Notebook on a nanobody against an archaeal coiled-coil protein

The target was a CdvA-like coiled-coil domain-containing protein from Thermoprotei, possibly one domain of a longer protein. The binder was a nanobody, a single antibody domain that grips mainly through three loops, CDR1, CDR2 and CDR3. Both chains are numbered sequentially as shown.

Target sequence: MIREFSNVKDLIGYIDSKLMDLRKEFGEVIRYVEELRRKAEAQKKISSILTKLGAEARLVTQAVEIDLKSVKIAFNPSAEYELRYYERYIEDLNQKINKLASMRKDLDAVSTELSELPARIIVMLKDDIPDLIILKL
Starting design: EVQLVESGGGLVQPGGSLRLSCVGSGRINRADVMGWYRQAPGQEPEFLARIIGTFLPKYADSVKGRFTISRDLAKSTVYLQMDYLKPEDTAVYYCNAKWYDDNDEAWGQGTQVTVSS

Predicted structure:
């Protein structure tokens, strides 16, 4: 996606807004994963107790996965199945946050100089993250 | 305001083990990511390991399988268990913490690890 900003302050405002959204999501996902980890441990303990008592509960311990061409559907997945995907999601969020935070610092260090240029600010975005900033005189 | 203090460094023979500790003060338990880095004289700093929250570790290829990061909120401490140490592991080891809410970062002063035959 290509986007034009009126000035450096507006570009920095975009980055700050994206950082705030990602940081909020990061906190929410971390809390859910911690709850999911507790659920997975509790499920393991219950299963162990039931086996010791001679009960063999036939619970769905793996997701029923339907592989459409463009997307996968997981029906009623186990906590362990969900954890694998949420952990990947957290790692991707962490990478995005670190990249945007580094850009924010770098841009802040030169924002005065960039604001003095009589240039159009055109930004090429990849996944809503700046990839290239073009200054056109 | 936040202080990180590393300990557990020292001299060890090749093949030995050390456990580094990094105790944090203040709001350290609210840190989003904690990690370990090292720097040998005349070299660039090297990432070793980080842990997101208390449960999601990641390691540099150079230490994967030998080093283990863990975090104990009750003790406000992050650990680096280092096994099968080699002479090339000789460096000053630094602990790091990041808070995403205000983009803050803290570093410890470092602890020396020397692996020598």
């Amino acid at each position: 996606m290509i986007r034009e900003f009126s000035n450096v302050k507006d570009l920095i405002g975009y980055i700050d807004s994206k950082l705030m959204d990602l940081r909020k999501e990061f906190g929410e996902v971390i809390r859910y994963v911690e709850e999911l980890r507790r659920k997975a441990e509790a499920q393991k303990k219950i299963s162990s107790i039931l086996t010791k008592l001679g009960a063999e509960a036939r619970l769905v311990t793996q997701a029923v996965e339907i592989d459409l061409k463009s997307v996968k559907i997981a029906f009623n997945p186990s906590a362990e199945y969900e954890l694998r995907y949420y952990e990947r999601y957290i790692e991707d969020l962490n990478q995005k946050i670190n990249k945007l935070a580094s850009m924010r610092k770098d841009l802040d260090a030169v924002s005065t100089e960039l604001s003095e240029l009589p240039a159009r600010i055109i930004v090429m975005l990849k996944d809503d993250i700046p990839d290239l900033i073009i200054l056109k005189l | 305001e936040v202080q990180l203090v590393e300990s557990g460094g020292g001299l060890v023979q090749p093949g030995g083990s050390l456990r580094l500790s990094c105790v944090g003060s203040g709001r350290i338990n609210r840190a989003d990511v904690m990690g370990w880095y090292r720097q040998a004289p005349g070299q660039e700093p090297e990432f070793l390991a980080r842990i997101i929250g208390t449960f999601l570790p990641k390691y540099a290829d150079s230490v994967k399988g030998r080093f283990t990061i863990s975090r104990d909120l009750a003790k406000s401490t992050v650990y680096l268990q280092m096994d099968y140490l080699k002479p090339e592991d000789t460096a000053v080891y630094y602990c790091n913490a990041k808070w995403y809410d205000d983009n803050d970062e803290a570093w410890g002063q470092g602890t020396q690890v020397t692996v020598s035959s």

Structures and outcomes alike were computed: each verdict condenses how a structure prediction model saw the interface, and nothing was measured at the bench.

In the starting model, the binder lay across two helical stretches of the target, one from Leu19 to Arg37 and the other from Leu83 to Asn98. From CDR1, binder Asp32 touched target Phe26. In CDR2, Arg50 formed a salt bridge with target Glu91, Ile52 sat against Phe26, Ile90 and Asn94, Phe55 lay among Ile30, Val33, Glu34, Arg37 and Ile90, and Leu56 met Glu87, Ile90 and Glu91. In CDR3, Tyr100 contacted Arg23, Phe26 and Ile97, with hydrogen bonds to Asn94 and Asn98 and another from its backbone to Arg23. Asn103 also hydrogen-bonded to Arg23. This design was the first reference; each round changed one or more binder residues in the reference of the moment.

The first round combined Asp32→Gln in CDR1, Phe55→Leu in CDR2 and Tyr100→Leu in CDR3. Bearing these substitutions, the binder was predicted to bind the target far less strongly, and the reference stood. The model could not settle where the new side chains sat. Leucine at 100 cannot make the side-chain hydrogen bonds that tyrosine made to target Asn94 and Asn98, a likely part of the loss, though the three changes cannot be separated.

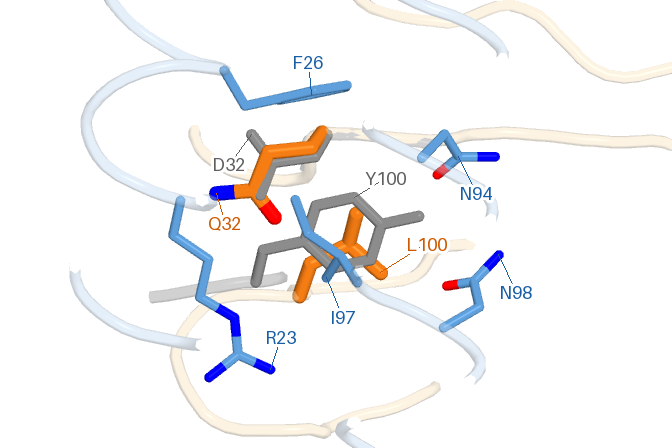
Tyr100→Leu and Asp32→Gln in close-up, old side chains gray, new ones orange, and target residues Arg23, Phe26, Asn94, Ile97 and Asn98 blue. Each close-up shows one of several predicted models, with close polar atoms joined by dashes; the discussion ignores those that don't recur across predictions.

The second round joined Phe55→Leu to two CDR3 changes, Lys98→Thr and Asp101→Asn. Flag on the trio: a probable large loss of affinity, so the reference was kept. Lys98 and Asp101 had only grazed target Asn98 and Arg23, whereas Phe55 had touched five target residues. None of the replacements was placed with confidence. Losing the aromatic ring at 55 may have mattered most, but the round did not isolate it.

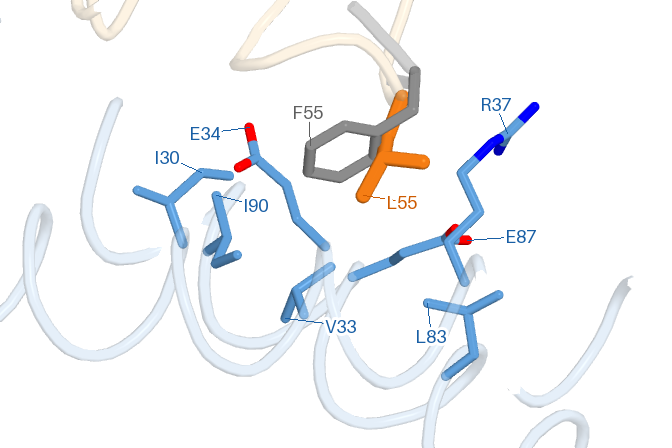
Phe55→Leu in close-up, with target residues Ile30, Val33, Glu34, Arg37, Leu83, Glu87 and Ile90.

The third round paired Phe55→Tyr with Tyr100→Trp, keeping both positions aromatic. Assuming the binder acquired both, its complex with the target was expected to be much less stable; the reference did not move. Again the model gave no dependable position for either side chain. The old contacts show what was at stake, the Phe55 cluster and the polar bonds of Tyr100, but not which change did the harm.

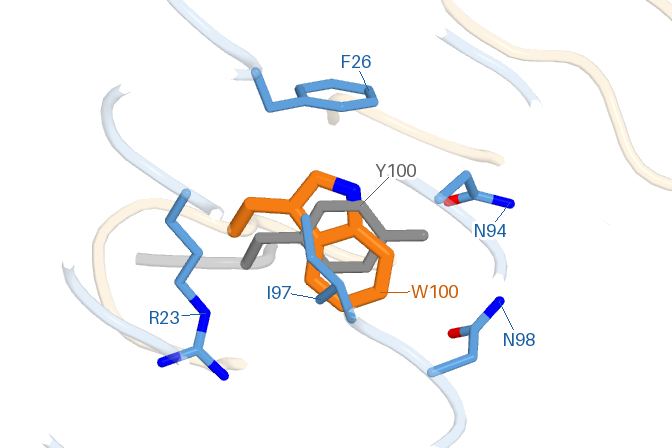
Tyr100→Trp in close-up, with target residues Arg23, Phe26, Asn94, Ile97 and Asn98.

The fourth round made a single change, Phe55→Met. The binder's predicted grip on the target was greatly loosened, and the reference remained. Phe55 had rested on target Ile30, Val33, Glu34, Arg37 and Ile90; Met55 had no reliable placement. Methionine is greasy too, so hydrophobicity alone seemed not to be enough here. The missing aromatic ring is a plausible reason.

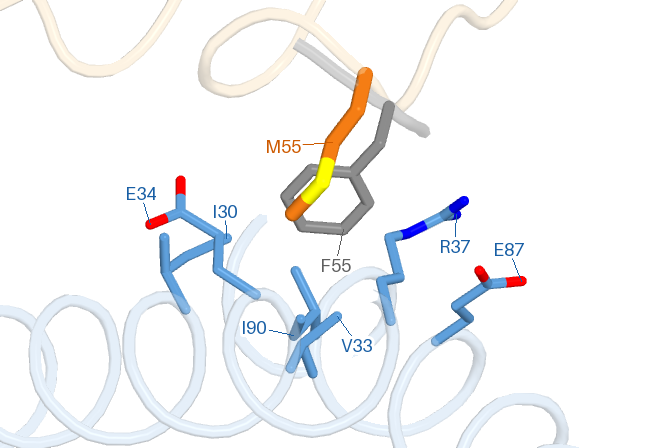
Phe55→Met in close-up, with target residues Ile30, Val33, Glu34, Arg37, Glu87 and Ile90.

The fifth round brought together Gly53→Leu in CDR2 with Trp99→Phe and Asp101→Glu in CDR3. Predicted effect on affinity: beneficial, and all three changes were carried into a new reference. Gly53 had made no steady contact with the target; Leu53 now rested on Ile30 and Glu34. Phe99 and Glu101 made no steady contact, while Phe55 let go of Ile30 and the Tyr100 backbone lost its hydrogen bond to Arg23. The added greasy surface at 53 is the most visible candidate for the gain, though the trio was not taken apart.

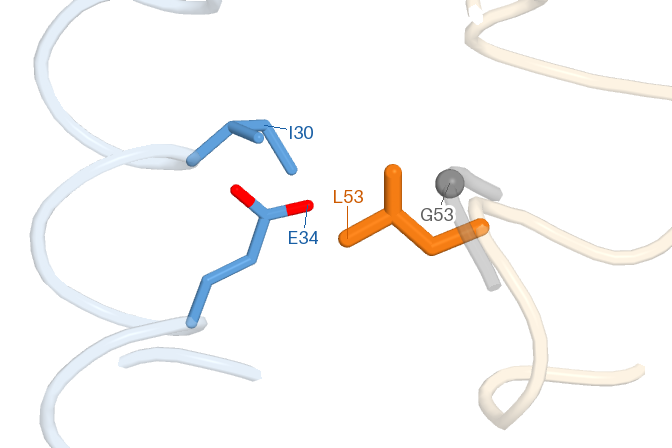
Gly53→Leu in close-up, with target residues Ile30 and Glu34.

The sixth round changed one CDR1 residue, Asp32→Glu, which lengthened the side chain and kept its negative charge. The computed binding call against the target was a gain, and Glu32 joined the reference. Like Asp32 before it, it lay against target Phe26. Elsewhere, Leu56 lost its contact with Ile90 and Asn103 no longer lay against Arg23. The listed contacts therefore do not explain the improvement.

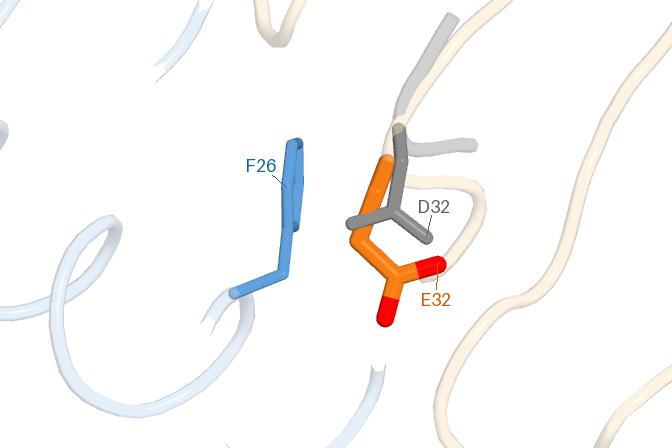
Asp32→Glu in close-up, with target residue Phe26.

The seventh round altered three CDR2 positions: Ile52→Val, Leu53→Tyr and Phe55→Tyr. Bearing them, the binder was predicted to bind the target less strongly, and the reference was retained. Val52 kept Phe26 and Ile90 but lost Asn94, and Tyr53 kept Glu34 but lost Ile30. Tyr55 touched Val33 and Arg37, just as Phe55 had, and Leu56 regained Ile90. The smaller side chain at 52 and the more polar one at 53 may have cost contact, with their shares unresolved.

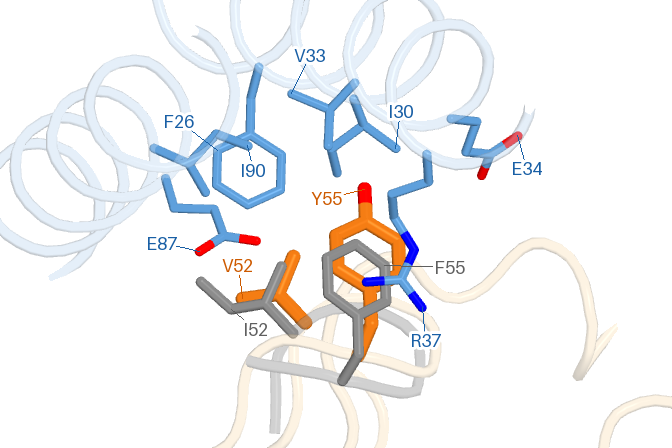
Ile52→Val and Phe55→Tyr in close-up, with target residues Phe26, Ile30, Val33, Glu34, Arg37, Glu87 and Ile90.

The eighth round combined Ile52→Arg and Leu56→Thr, both in CDR2. Flag on the pair: a probable large loss of affinity, leaving the reference in place. Ile52 had sat against target Phe26, Ile90 and Asn94, and Leu56 against Glu87 and Glu91. Neither replacement was confidently positioned. A charged side chain suits the greasy surface of Phe26 and Ile90 poorly, which may be part of the reason.

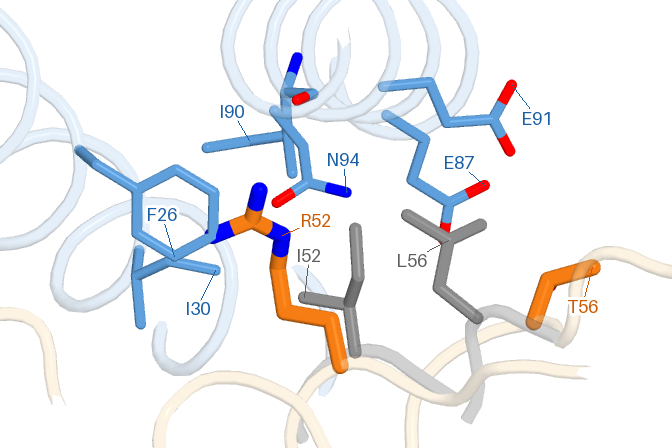
Ile52→Arg and Leu56→Thr, laid onto the earlier design's pose, with target residues Phe26, Ile30, Glu87, Ile90, Glu91 and Asn94.

The ninth round paired two CDR2 changes, Arg50→Asp and Phe55→Tyr. With both in place, the complex with the target was expected to be more stable, and they entered the reference together. By then Arg50 had only brushed Glu91 and Asn94; Asp50 hydrogen-bonded to Asn94 and Asn98. Tyr55 gave up Val33, kept Arg37 and gained both contact and a hydrogen bond with Glu87. Val33 of the binder now met Phe26, and Glu101 formed a salt bridge with target Arg31. The new polar bonds offer a reasonable explanation, but the pair shares the credit.

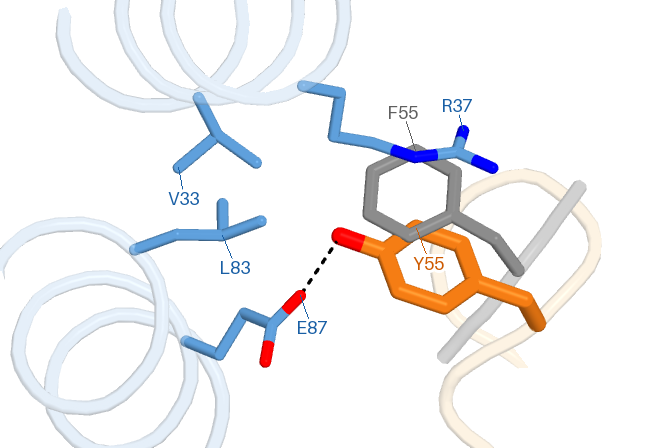
Phe55→Tyr in close-up, with target residues Val33, Arg37, Leu83 and Glu87.

The tenth round returned to CDR3 with Tyr100→Trp alone. The binder's predicted grip was kept about as it was, so the reference was not replaced. Trp100 still lay against target Arg23, Phe26 and Ile97 and kept a hydrogen bond to Asn94, but lost the one to Asn98. Glu101 gained contact with Gly27, while Ile52 lost Phe26. The retained aromatic contacts may have offset the missing bond.

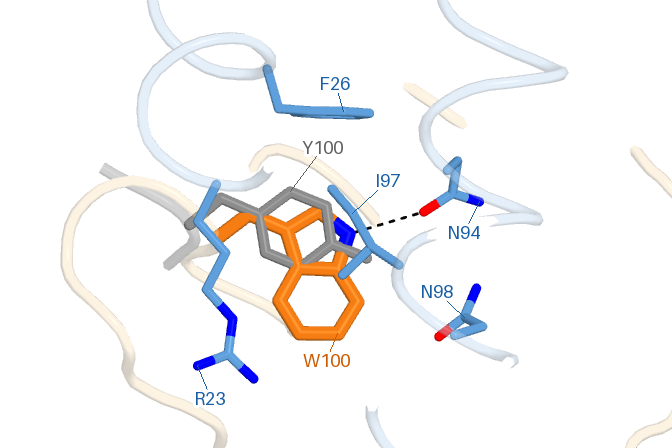
Tyr100→Trp in close-up, with target residues Arg23, Phe26, Asn94, Ile97 and Asn98.

The eleventh round combined Tyr55→His and Leu56→Arg in CDR2 with Tyr100→Thr in CDR3. Predicted effect on affinity: strongly detrimental, and the reference held. His55 kept Arg37 but lost Glu87. Arg56 made a salt bridge with target Glu91 but also came close to Arg88, which carries the same charge. Thr100 kept Phe26 and Ile97 while losing Arg23 and both asparagine hydrogen bonds. Contacts gained by Lys98, Glu101 and Asn103 did not rescue the design. The smaller side chain at 100 probably contributed, with no way to apportion the loss.

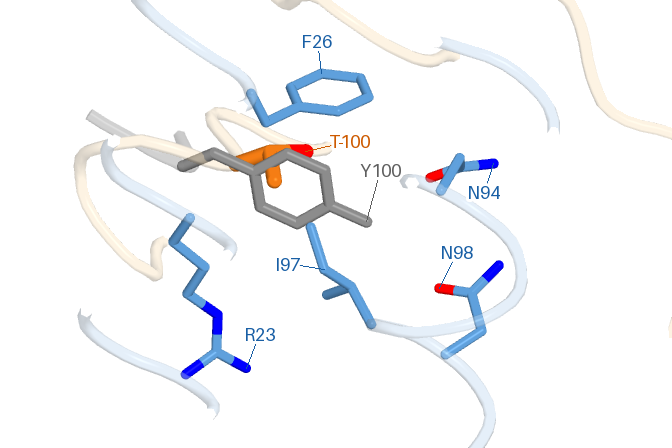
Tyr100→Thr in close-up, with target residues Arg23, Phe26, Asn94, Ile97 and Asn98.

The twelfth round made one CDR3 change, Asn103→Gln. The computed binding call against the target was a gain, and Gln103 was carried forward. Asn103 had hydrogen-bonded to target Arg23. The Gln103 side chain instead bonded to the backbone of Met20 and lay against both Met20 and Arg23. Glutamine is longer than asparagine and still polar, which probably helped it reach this spot.

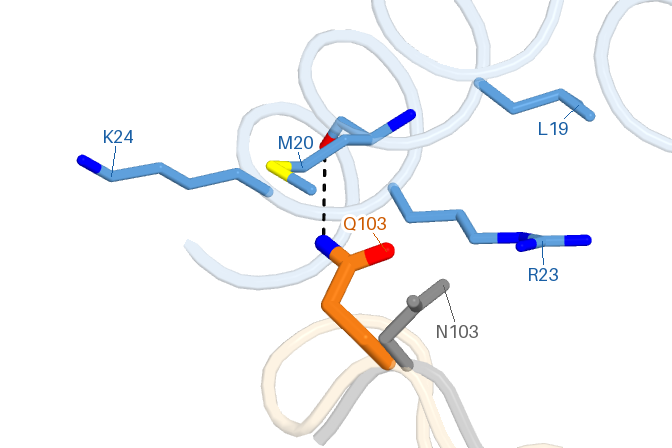
Asn103→Gln in close-up, with target residues Leu19, Met20, Arg23 and Lys24.

The thirteenth round tested Lys98→Arg in CDR3. Bearing this substitution, the binder was predicted to bind the target with about the same strength, and Lys98 stayed in the reference. Lys98 had scarcely met target Asn98; Arg98 formed a hydrogen bond to it, and Asp50 regained one to the same residue. These extra bonds brought no predicted benefit, and the contacts do not say why.

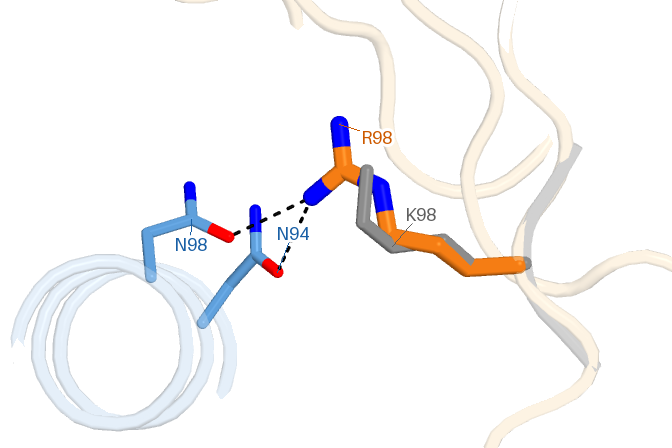
Lys98→Arg in close-up, with target residues Asn94 and Asn98.

The fourteenth round combined Tyr55→Lys in CDR2 with Gln103→Arg in CDR3. Flag on the pair: a probable large loss of affinity, with the reference unchanged. Lys55 still touched target Arg37 but lost its contact and hydrogen bond with Glu87. Arg103 kept Met20 but lost the bond to its backbone and the contact with Arg23. Both changes put positive charge near a target arginine, a likely handicap, though their effects were not separated.

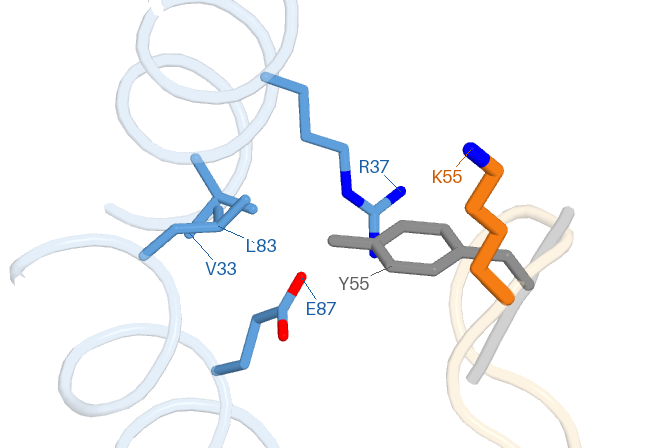
Tyr55→Lys in close-up, with target residues Val33, Arg37, Leu83 and Glu87.

The fifteenth round joined Val33→Ala in CDR1 to Tyr100→Arg in CDR3. Assuming the binder acquired both, the complex was expected to be much less stable, and neither was kept. Val33 had rested on target Phe26, and Tyr100 had combined aromatic contact with two hydrogen bonds. The model placed neither new side chain reliably. Arginine at 100 would bring positive charge towards target Arg23, one possible reason for the loss.

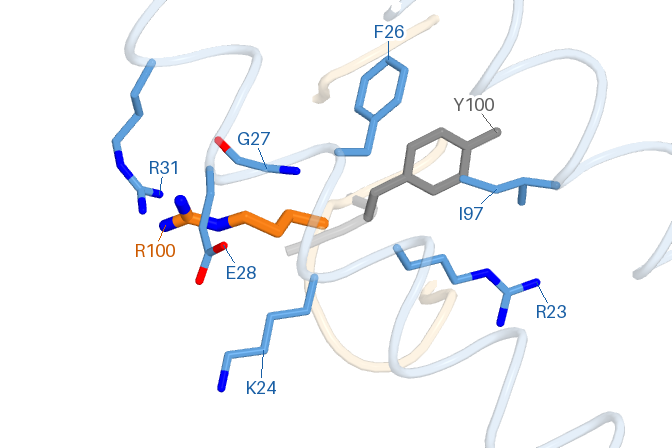
Tyr100→Arg, laid onto the earlier design's pose, with target residues Arg23, Lys24, Phe26, Gly27, Glu28, Arg31 and Ile97.

The sixteenth round changed Tyr100→Asn by itself. The binder's predicted grip was greatly loosened, and Tyr100 stayed. Asn100 still touched target Arg23 and Phe26 but lost Ile97 and the hydrogen bonds to Asn94 and Asn98. Gln103 also lost its bond to the Met20 backbone, while Lys98 gained one to Asn98. Asparagine is polar but small and has no aromatic ring, which probably left this site underfilled.

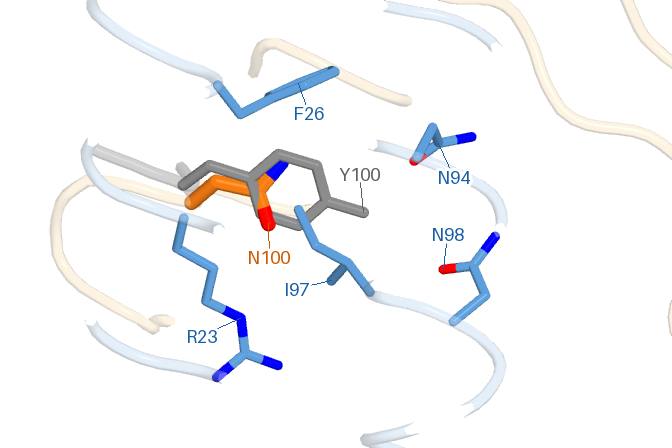
Tyr100→Asn in close-up, with target residues Arg23, Phe26, Asn94, Ile97 and Asn98.

The seventeenth round changed Tyr55→Asp alone. Predicted effect on affinity: strongly detrimental, and the reference kept Tyr55. That tyrosine had lain against target Arg37 and Glu87 and hydrogen-bonded to Glu87; Asp55 had no trustworthy placement. Aspartate brings negative charge towards Glu87 and lacks an aromatic ring, either of which could account for the loss.

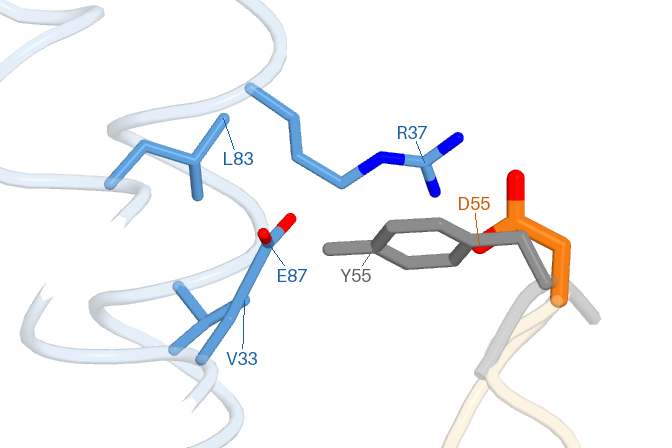
Tyr55→Asp, laid onto the earlier design's pose, with target residues Val33, Arg37, Leu83 and Glu87.

The best design overall was thus the reference set in the twelfth round, carrying Asp32→Glu, Arg50→Asp, Gly53→Leu, Phe55→Tyr, Trp99→Phe, Asp101→Glu and Asn103→Gln. It was predicted to bind far more strongly than the starting design, with a confidently modelled interface.

Final design: EVQLVESGGGLVQPGGSLRLSCVGSGRINRAEVMGWYRQAPGQEPEFLADIILTYLPKYADSVKGRFTISRDLAKSTVYLQMDYLKPEDTAVYYCNAKFYEDQDEAWGQGTQVTVSS

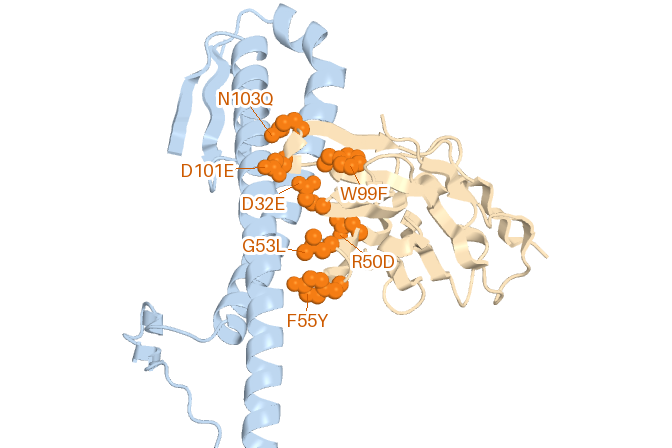
The whole final complex, target pale blue and binder pale orange, with the side chains that differ from the start as orange spheres.

Taken together, the predictions favor a binder with a greasy, aromatic core and polar groups matched around it. Position 100 wants a large aromatic side chain against target Arg23, Phe26 and Ile97, with polar bonds to the nearby asparagines. Tyrosine served well and tryptophan alone was about equal in the later reference; asparagine alone was much worse, and leucine, threonine and arginine appeared only in losing combinations. Position 55 also favors an aromatic residue near Arg37 and Glu87. Methionine and aspartate each failed alone, while tyrosine succeeded beside Asp50 but not in every combination.

Isoleucine at 52 and leucine at 53 and 56 suit the greasy patches around Phe26, Ile30 and Ile90, though the evidence there comes only from grouped changes. Around this core, glutamine at 103 and glutamate at 32 were each favored alone, the latter without a clear contact reason. Aspartate at 50 and glutamate at 101 make sensible polar partners for Asn94 and Arg31, but neither was tested alone. The predictions advise against shrinking the side chain at 100, stripping the ring from 55, or placing charge where it meets its like. They also caution that an extra hydrogen bond, as with arginine at 98, need not improve the predicted binding.